Side-chain chemistry at a nanobody interface with an archaeal acetyltransferase

A surface that mixes exposed hydrophobic groups with charges of both signs sets a binder two problems at once: it has to cover the nonpolar patches, and it has to do so without stranding a charge away from water or a partner. The site considered here, on an archaeal ribosomal-protein-alanine N-acetyltransferase, is such a surface, and the binder is a 115-residue nanobody. All structures and binding outcomes described are computational predictions, and none comes from an assay.

The target sequence is: MHINRVCLPENYTDYFFVDLHRRFPETFIVAEEDGQVVGYIMCRIELGFSNFGFSGLTKKGHIVSIAVLPEHQRKGIGHALITKAMEGMKLYKAKQCFLEVRVTNMQAINLYKKLGFQVTKTIRNYYADGEDAYVMSVKL

The starting nanobody is: QVQLVESGGGLVQAGGSLRLSCAASGFTLPIRFAAWYRQAPGKEREWVAAISLVTGEIKYADSVKGRFTISRDNAKNTVYLQMNSLKPEDTAVYYCYVDDFWEYWGQGTQVTVSA

Backbone model:
């Protein structure tokens, strides 16, 4: 399995992803198996409020999207993608990493807890179907 | 092309009020976070007030708490800073900052508070 930064082709559907990759390439990682992409993580660096209750603004890594193909799950690919992306966030001097996750997605929540993330906030009705999100965060 | 246009600056006597506006245009993604910064002559740019448009959370720098209020009009893509009880030390160029997954800065508007 190879975990690499990726150079994305430009097209309309991928415009947002290409811009994120251009800005923060070290935090945009793909996992490959037998020459095929089996998972990815897409991140950015943003300024915002600390998720750990401190005043002022801090630099944060935001996991915008992560996916692993169902048949490749349970192989540690998600763990590796997040670990590699967080290494990249440190290059941009991010002090913490965060993401949003459905409160019912126990598989993803358990993975993030194993990586040291904790629930730091709940956003009511975050998803289009009305489901709440946890904001899960870890210090970098 | 994304543009941020600040307005509402000017000269005011101490104790007076001003309302700054930051009109945002050209965004293809929803604005997620907005802030006002300021830079006094010879000093570094510092944040003043911020609002998360994802959570609704608002925070202020200690030096302006109780005097300044940040607000938004999502239909107009405009962020406001109501500045009351202005002091000479509030004199600065005020910059709008907006985040829609990309960082954008306005050109700045001068606020001058005379004693």

Numbering is sequential along each chain and follows no antibody scheme. In the starting model, the binder's F33, A50, S52, E57 and K59 gather around F49 in a target loop, while framework residues Y37 and W47 lie against target L57. On the target's strands, E100 pairs with binder R32 and R44 with binder D99. The binder's L29, F101 and W102 meet a helical patch made up of target F16, D19, L20 and R23. Each trial alters the best design so far, called the parent sequence, and is judged against it.

In trial 1, D99Y/F101M in CDR3 moves predicted binding downward. In the parent sequence, D99 forms a salt bridge with target R44, and F101 rests against target F16, R44 and V64. The variant cannot be placed reliably on the target. Losing both a charge partner and a ring beside R44 is a plausible cause, although the two effects cannot be separated.

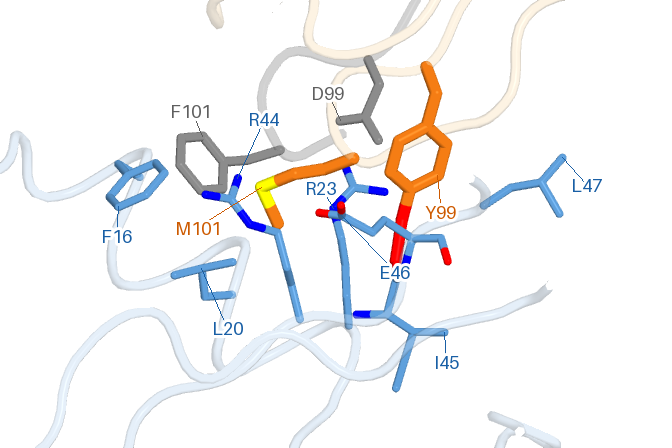
D99Y/F101M near target F16, R44 and E46, with old side chains in gray, new ones in orange and target residues in blue. Here and below, any dashes link polar atoms that lie close in one sampled model; the text follows the consensus of the predictions, so the two can differ.

In trial 2, K59E/F101Y is predicted to boost binding. In CDR2, E59 keeps the lysine's contact with target F49, but its hydrogen bond goes to the target backbone at G56 instead of F54. Y101 still lies against target F16 and R44, gives up V64, and adds a backbone hydrogen bond with R23 to the one with R44. Binder E57 also gains contact with target K121. Either set of hydrogen bonds may account for the gain, and both changes enter the parent sequence.

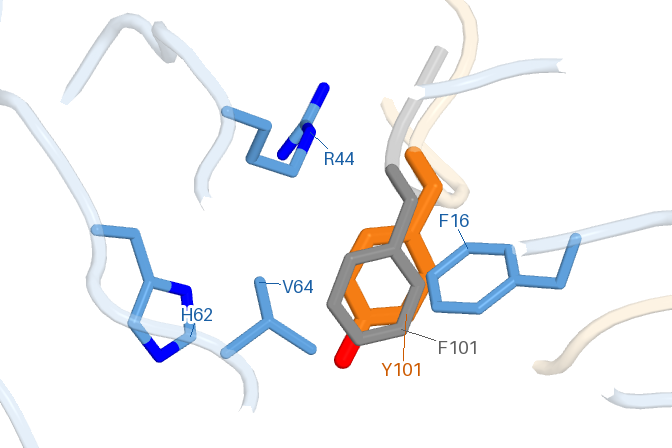
F101Y beside target F16, R44, H62 and V64.

The computed effect of A50Q/D99Q, in trial 3, is a large reduction in binding. The small A50 of CDR2 sits against target F49, where glutamine may not fit, and an amide at position 99 cannot reproduce the ionic pairing with target R44. The model yields no dependable complex in which to check either explanation.

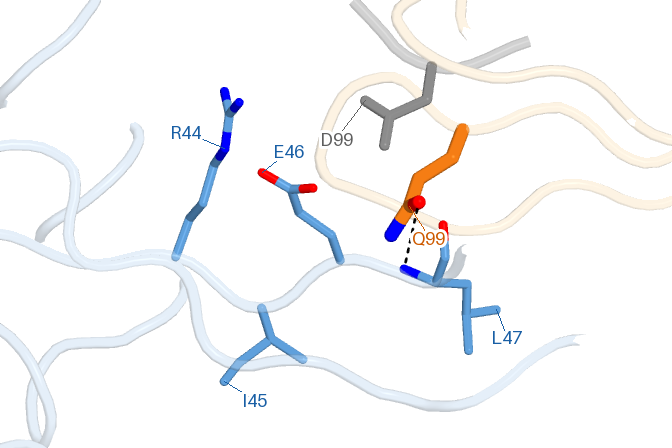
D99Q with target R44, I45, E46 and L47.

For trial 4, F33Y in CDR1, the model reports greatly impaired binding. The parent's ring nestles against target G48, F49 and L57, whereas the variant has no well-defined binding position. Since the only difference is a hydroxyl group, this nonpolar niche probably lacks the room or the hydrogen-bond partner to accept it.

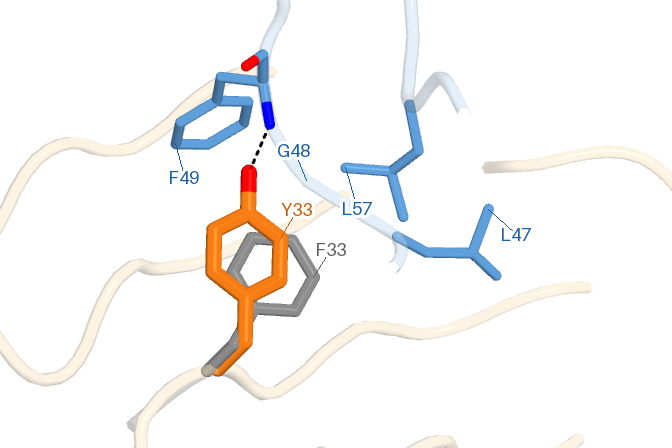
F33Y among target L47, G48, F49 and L57.

As a result of T55A/Y101M, in trial 5, predicted affinity is lost. T55 in CDR2 touches target K121 and I123, and Y101 lies against target F16 and R44. The new contacts are uncertain, but alanine has less reach than threonine, and flexible methionine may be a poor substitute for a flat ring.

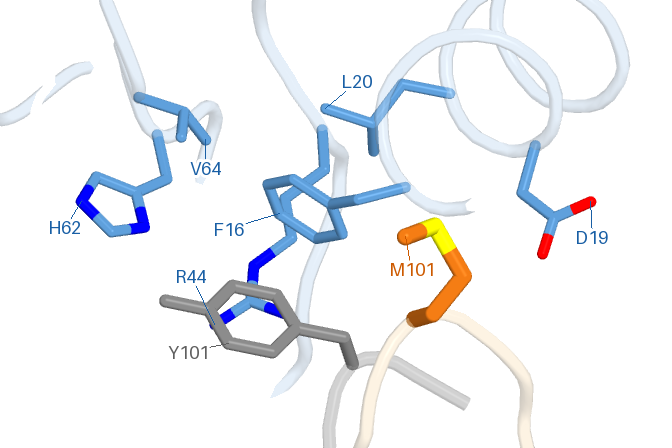
Y101M near target F16, D19, L20 and R44.

In trial 6, A50L/E59F sends modelled binding sharply downward. Both original residues touch target F49, and E59 also hydrogen-bonds to the backbone of target G56. Larger nonpolar groups might seem suited to an exposed phenylalanine, yet no convincing complex emerges. Crowding at position 50 and loss of the polar side chain at 59 are both possible causes.

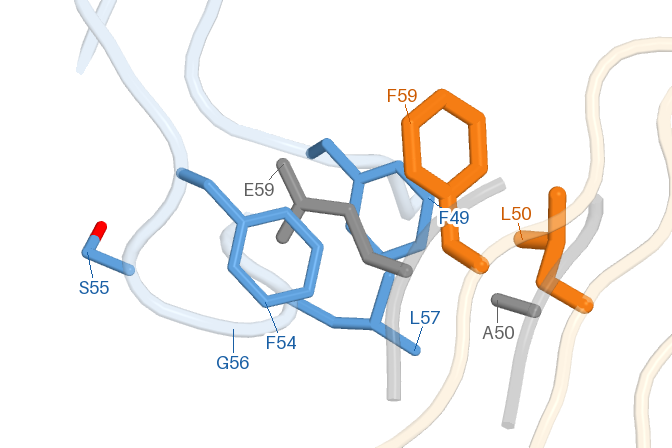
A50L/E59F beside target F49, F54, S55, G56 and L57.

In trial 7, S52I/Y101K is expected to reduce binding severely. S52 in CDR2 borders target F49, and Y101 covers target F16 and R44. The variant's placement is unresolved, so it can only be inferred that branched isoleucine crowds the loop, or that lysine is unwelcome near the positive charges of target R44 and R23.

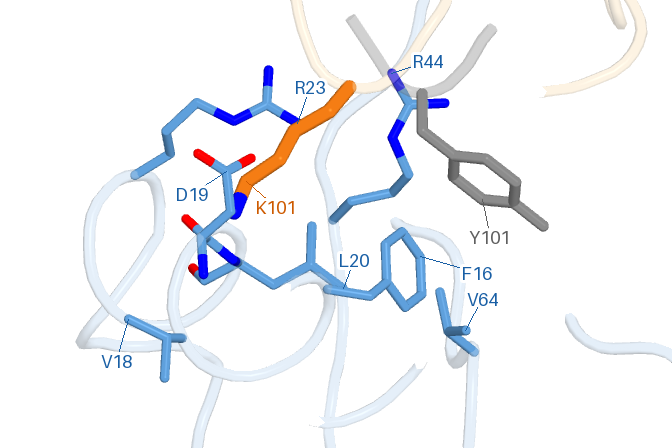
Y101K, with the variant laid onto the earlier design's pose, near target F16, D19, R23 and R44.

The effect of Y97R/D99Y, in trial 8, is a reduction in predicted binding. In the parent's CDR3, Y97 leans on target L47 while D99 pairs with target R44. Neither replacement can be located with confidence, but together they add a positive charge and remove a negative one, which probably suits the neighborhood of that arginine poorly.

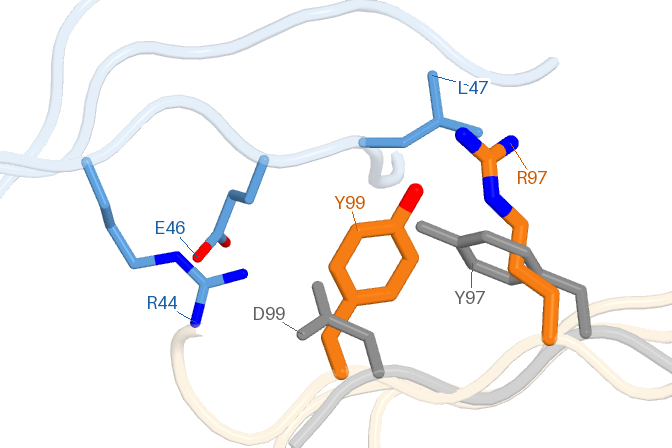
Y97R/D99Y alongside target R44, E46 and L47.

For T55I/E59F, in trial 9, the model returns strongly impaired binding. The parent's T55 meets target K121 and I123, and its E59 bonds to the target loop backbone. Both become hydrophobic, and the model settles on no clear arrangement. Phenylalanine at 59 has again accompanied a large loss, though again with a second change that could be responsible.

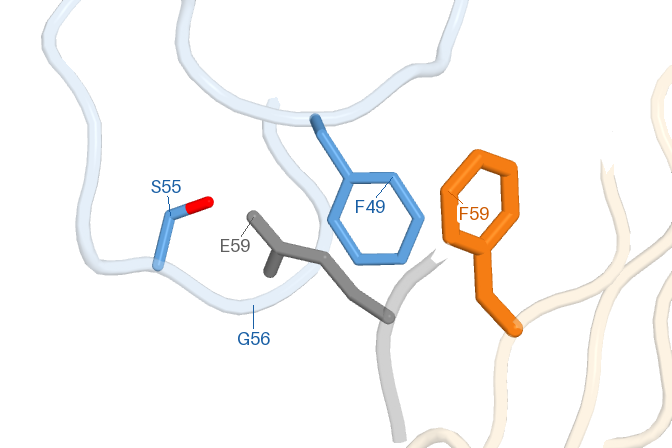
E59F next to target F49, S55 and G56.

With R32Y/E103I, in trial 10, much predicted affinity is lost. In this parent sequence, R32 of CDR1 only grazes target H62 and E100, and E103 of CDR3 only grazes target L47. Such light contacts do not explain the size of the loss, and the variant provides no trustworthy structure for comparison.

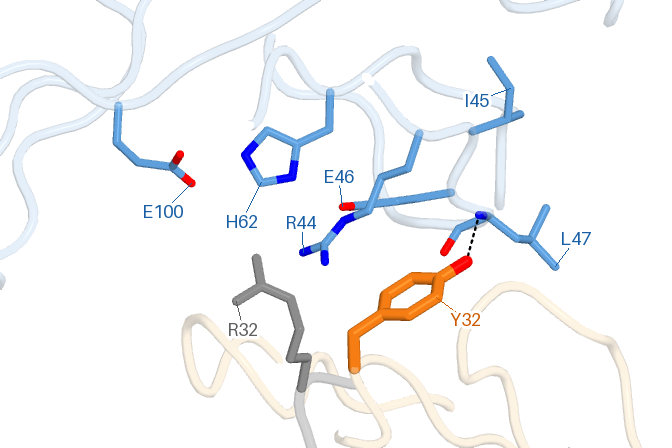
R32Y near target R44, E46, H62 and E100.

In trial 11, E57K/I58D in CDR2 moves computed binding steeply downward. Binder E57 lies against target F49 and K121 and forms a salt bridge with the latter, while I58 scarcely reaches F49. The variant's binding geometry is undetermined. Repulsion between the new lysine and target K121 is a reasonable explanation, though aspartate at 58 may also disturb the nanobody itself.

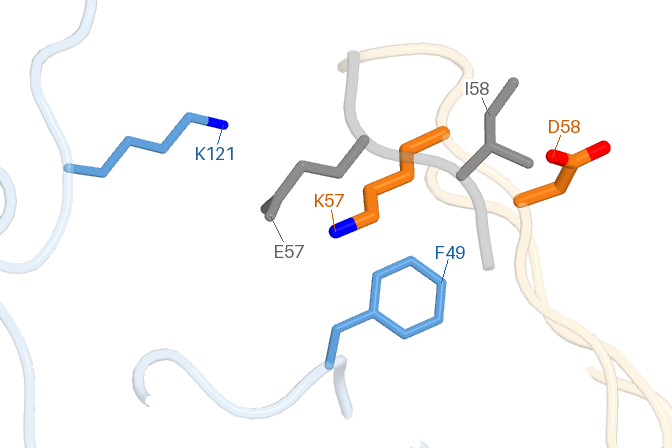
E57K/I58D with target F49 and K121.

In trial 12, T28A in CDR1 does not appreciably alter predicted binding. Neither threonine nor alanine holds a persistent contact with the target, which is consistent with the result. Binder W102 loses its contact with target R23 at no evident cost. The change is not carried forward.

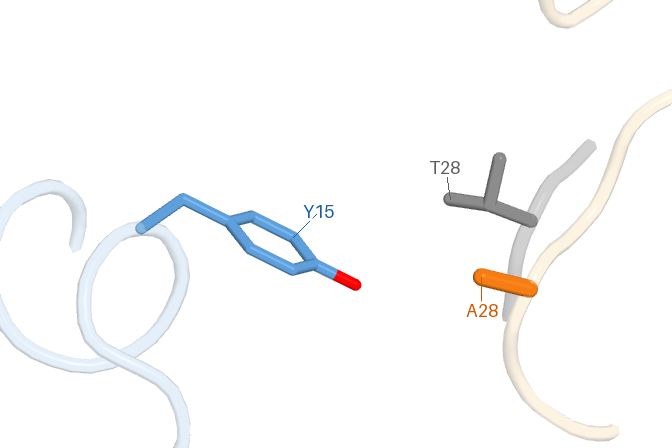
T28A shown with target Y15.

The modelled effect of S52D/D100A, in trial 13, is a large improvement in binding. D52 touches target F49 as the serine did, position 100 in the binder's CDR3 has no lasting target contact before or after, and binder E57 loses its packing against target K121. These contacts do not explain the gain. Moving a negative charge from CDR3 to CDR2 may affect loop shape or longer-range electrostatics. Both changes join the parent sequence.

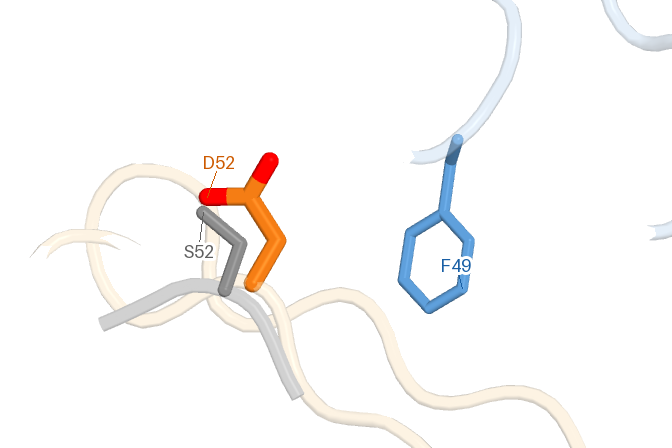
S52D beside target F49.

For trial 14, D52G/D99S, the model gives greatly impaired binding. G52 hardly reaches target F49, and S99 gives up the salt bridge with target R44, merely brushing E46. New contacts appear from binder F33 and Y97 to target L47 and from binder Y37 to target L57, but they do not compensate. Nor does removing D99 from beside the like charge of target E46, which suggests that the salt bridge, the side chain at 52, or both matter more.

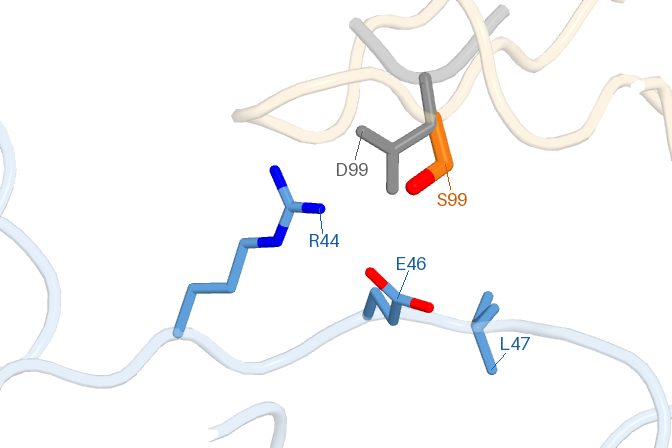
D99S near target R44, E46 and L47.

As a result of E59K/Y101L, in trial 15, a great deal of computed affinity is lost. K59 retains contact with target F49 and recovers the hydrogen bond to the backbone of target F54. L101 touches target F16, L20 and R44, with a backbone hydrogen bond to R44 in place of the tyrosine's to R23, and binder T55 gains contact with target K121. The interface remains well populated, so the loss may reflect the kind of contact: a reversed charge at 59, or no aromatic face at 101.

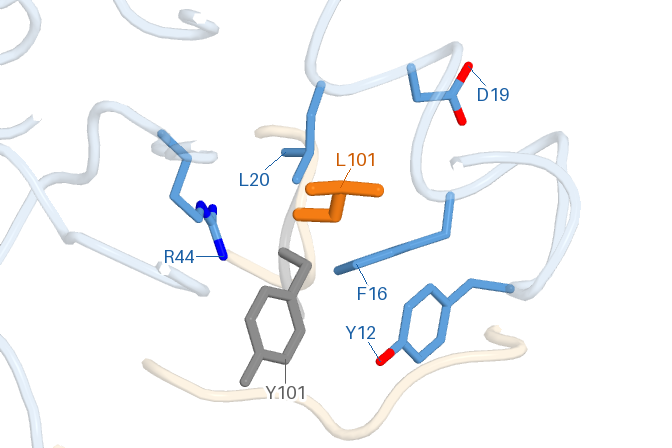
Y101L among target Y12, F16, D19, L20 and R44.

In trial 16, W102S in CDR3 moves predicted binding upward. The tryptophan rests on target R23, whereas serine only skims target D19, R23 and R44, and binder T55 gains contact with target K121. A small hydroxyl side chain may suit these charged surroundings better than a bulky indole, by leaving them hydrated or letting the nanobody settle differently. W102S is kept in the parent sequence.

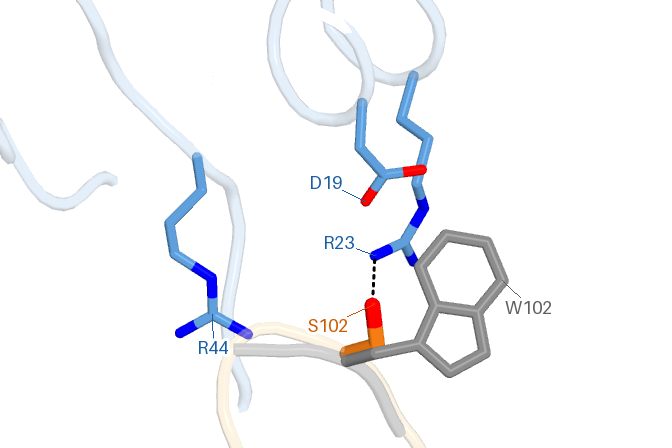
W102S with target D19, R23 and R44.

In trial 17, R32G is predicted to reduce binding drastically. In the current parent sequence, R32 forms a salt bridge with target E100 despite lying near the positive target R44. With glycine, no reliable complex is obtained. This single change shows that the position matters to the model, probably through the ion pair, although a more flexible CDR1 could contribute.

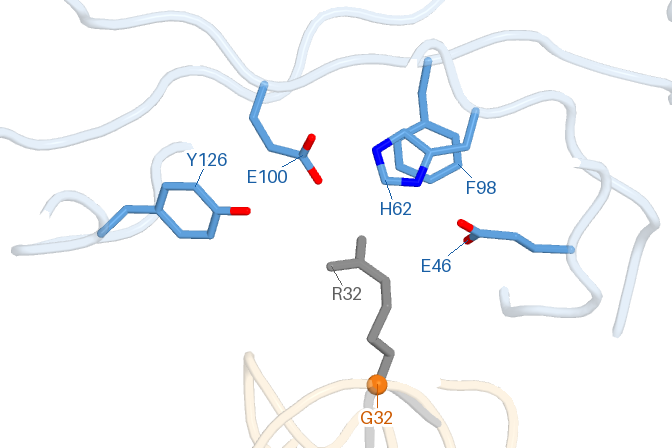
R32G near target E46, H62, F98, E100 and Y126.

The effect of E57I/E59K, in trial 18, is a reduction in modelled binding. Binder I57 touches target F49 and K121 but cannot keep the glutamate's salt bridge to K121. K59 stays against target F49 and shifts its hydrogen bond from the backbone of G56 to that of F54. Because the packing survives, the altered charges and polar contacts are the likelier cause, and the parent sequence stands.

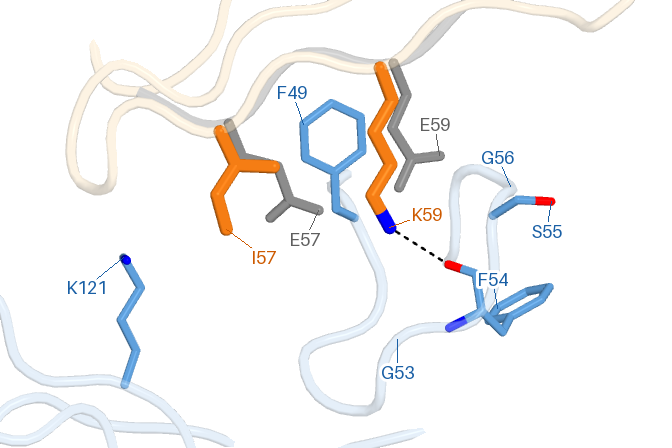
E57I/E59K beside target F49, F54, G56 and K121.

The best design overall is that of trial 16, carrying S52D/K59E/D100A/F101Y/W102S. It is predicted to bind far better than the starting nanobody, and its interface is modelled with confidence.

Its sequence is: QVQLVESGGGLVQAGGSLRLSCAASGFTLPIRFAAWYRQAPGKEREWVAAIDLVTGEIEYADSVKGRFTISRDNAKNTVYLQMNSLKPEDTAVYYCYVDAYSEYWGQGTQVTVSA

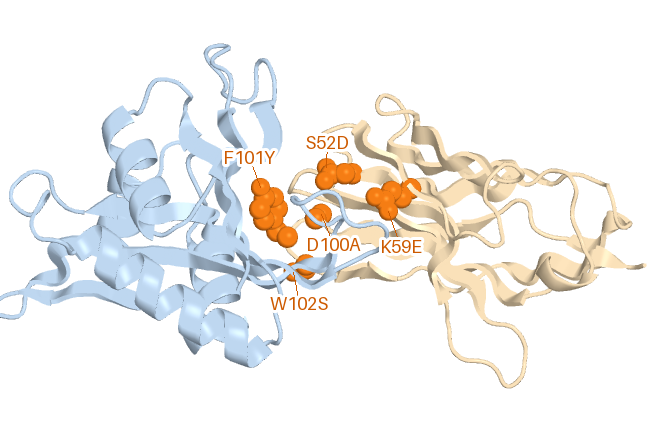
The whole final complex, with the target in pale blue, the binder in pale orange and side chains that differ from the start as orange spheres.

The predictions favor a binder that fits closely around the target loop bearing F49 and L57. The binder's F33, W47 and A50 supply nonpolar contact there, and at position 33 even an added hydroxyl is costly. Acidic residues at binder positions 52, 57 and 59 complete the rim around target F49, while variants with bulky nonpolar groups at 50, 52 or 59 fare badly. Complementary charges are favored at binder R32 for target E100, binder D99 for target R44, and binder E57 for target K121.

At the helical patch, the predictions favor an aromatic residue at binder position 101, tyrosine in the best design, against target F16 and R44, with small, polar serine preferred to tryptophan at 102. The preferences at binder positions 32, 33 and 102 rest on single changes, whereas the others are inferred from paired changes or contacts alone and are less certain. On this evidence, a designer should avoid removing the salt bridges, crowding the target loop, or assuming that a larger hydrophobic side chain will improve the fit.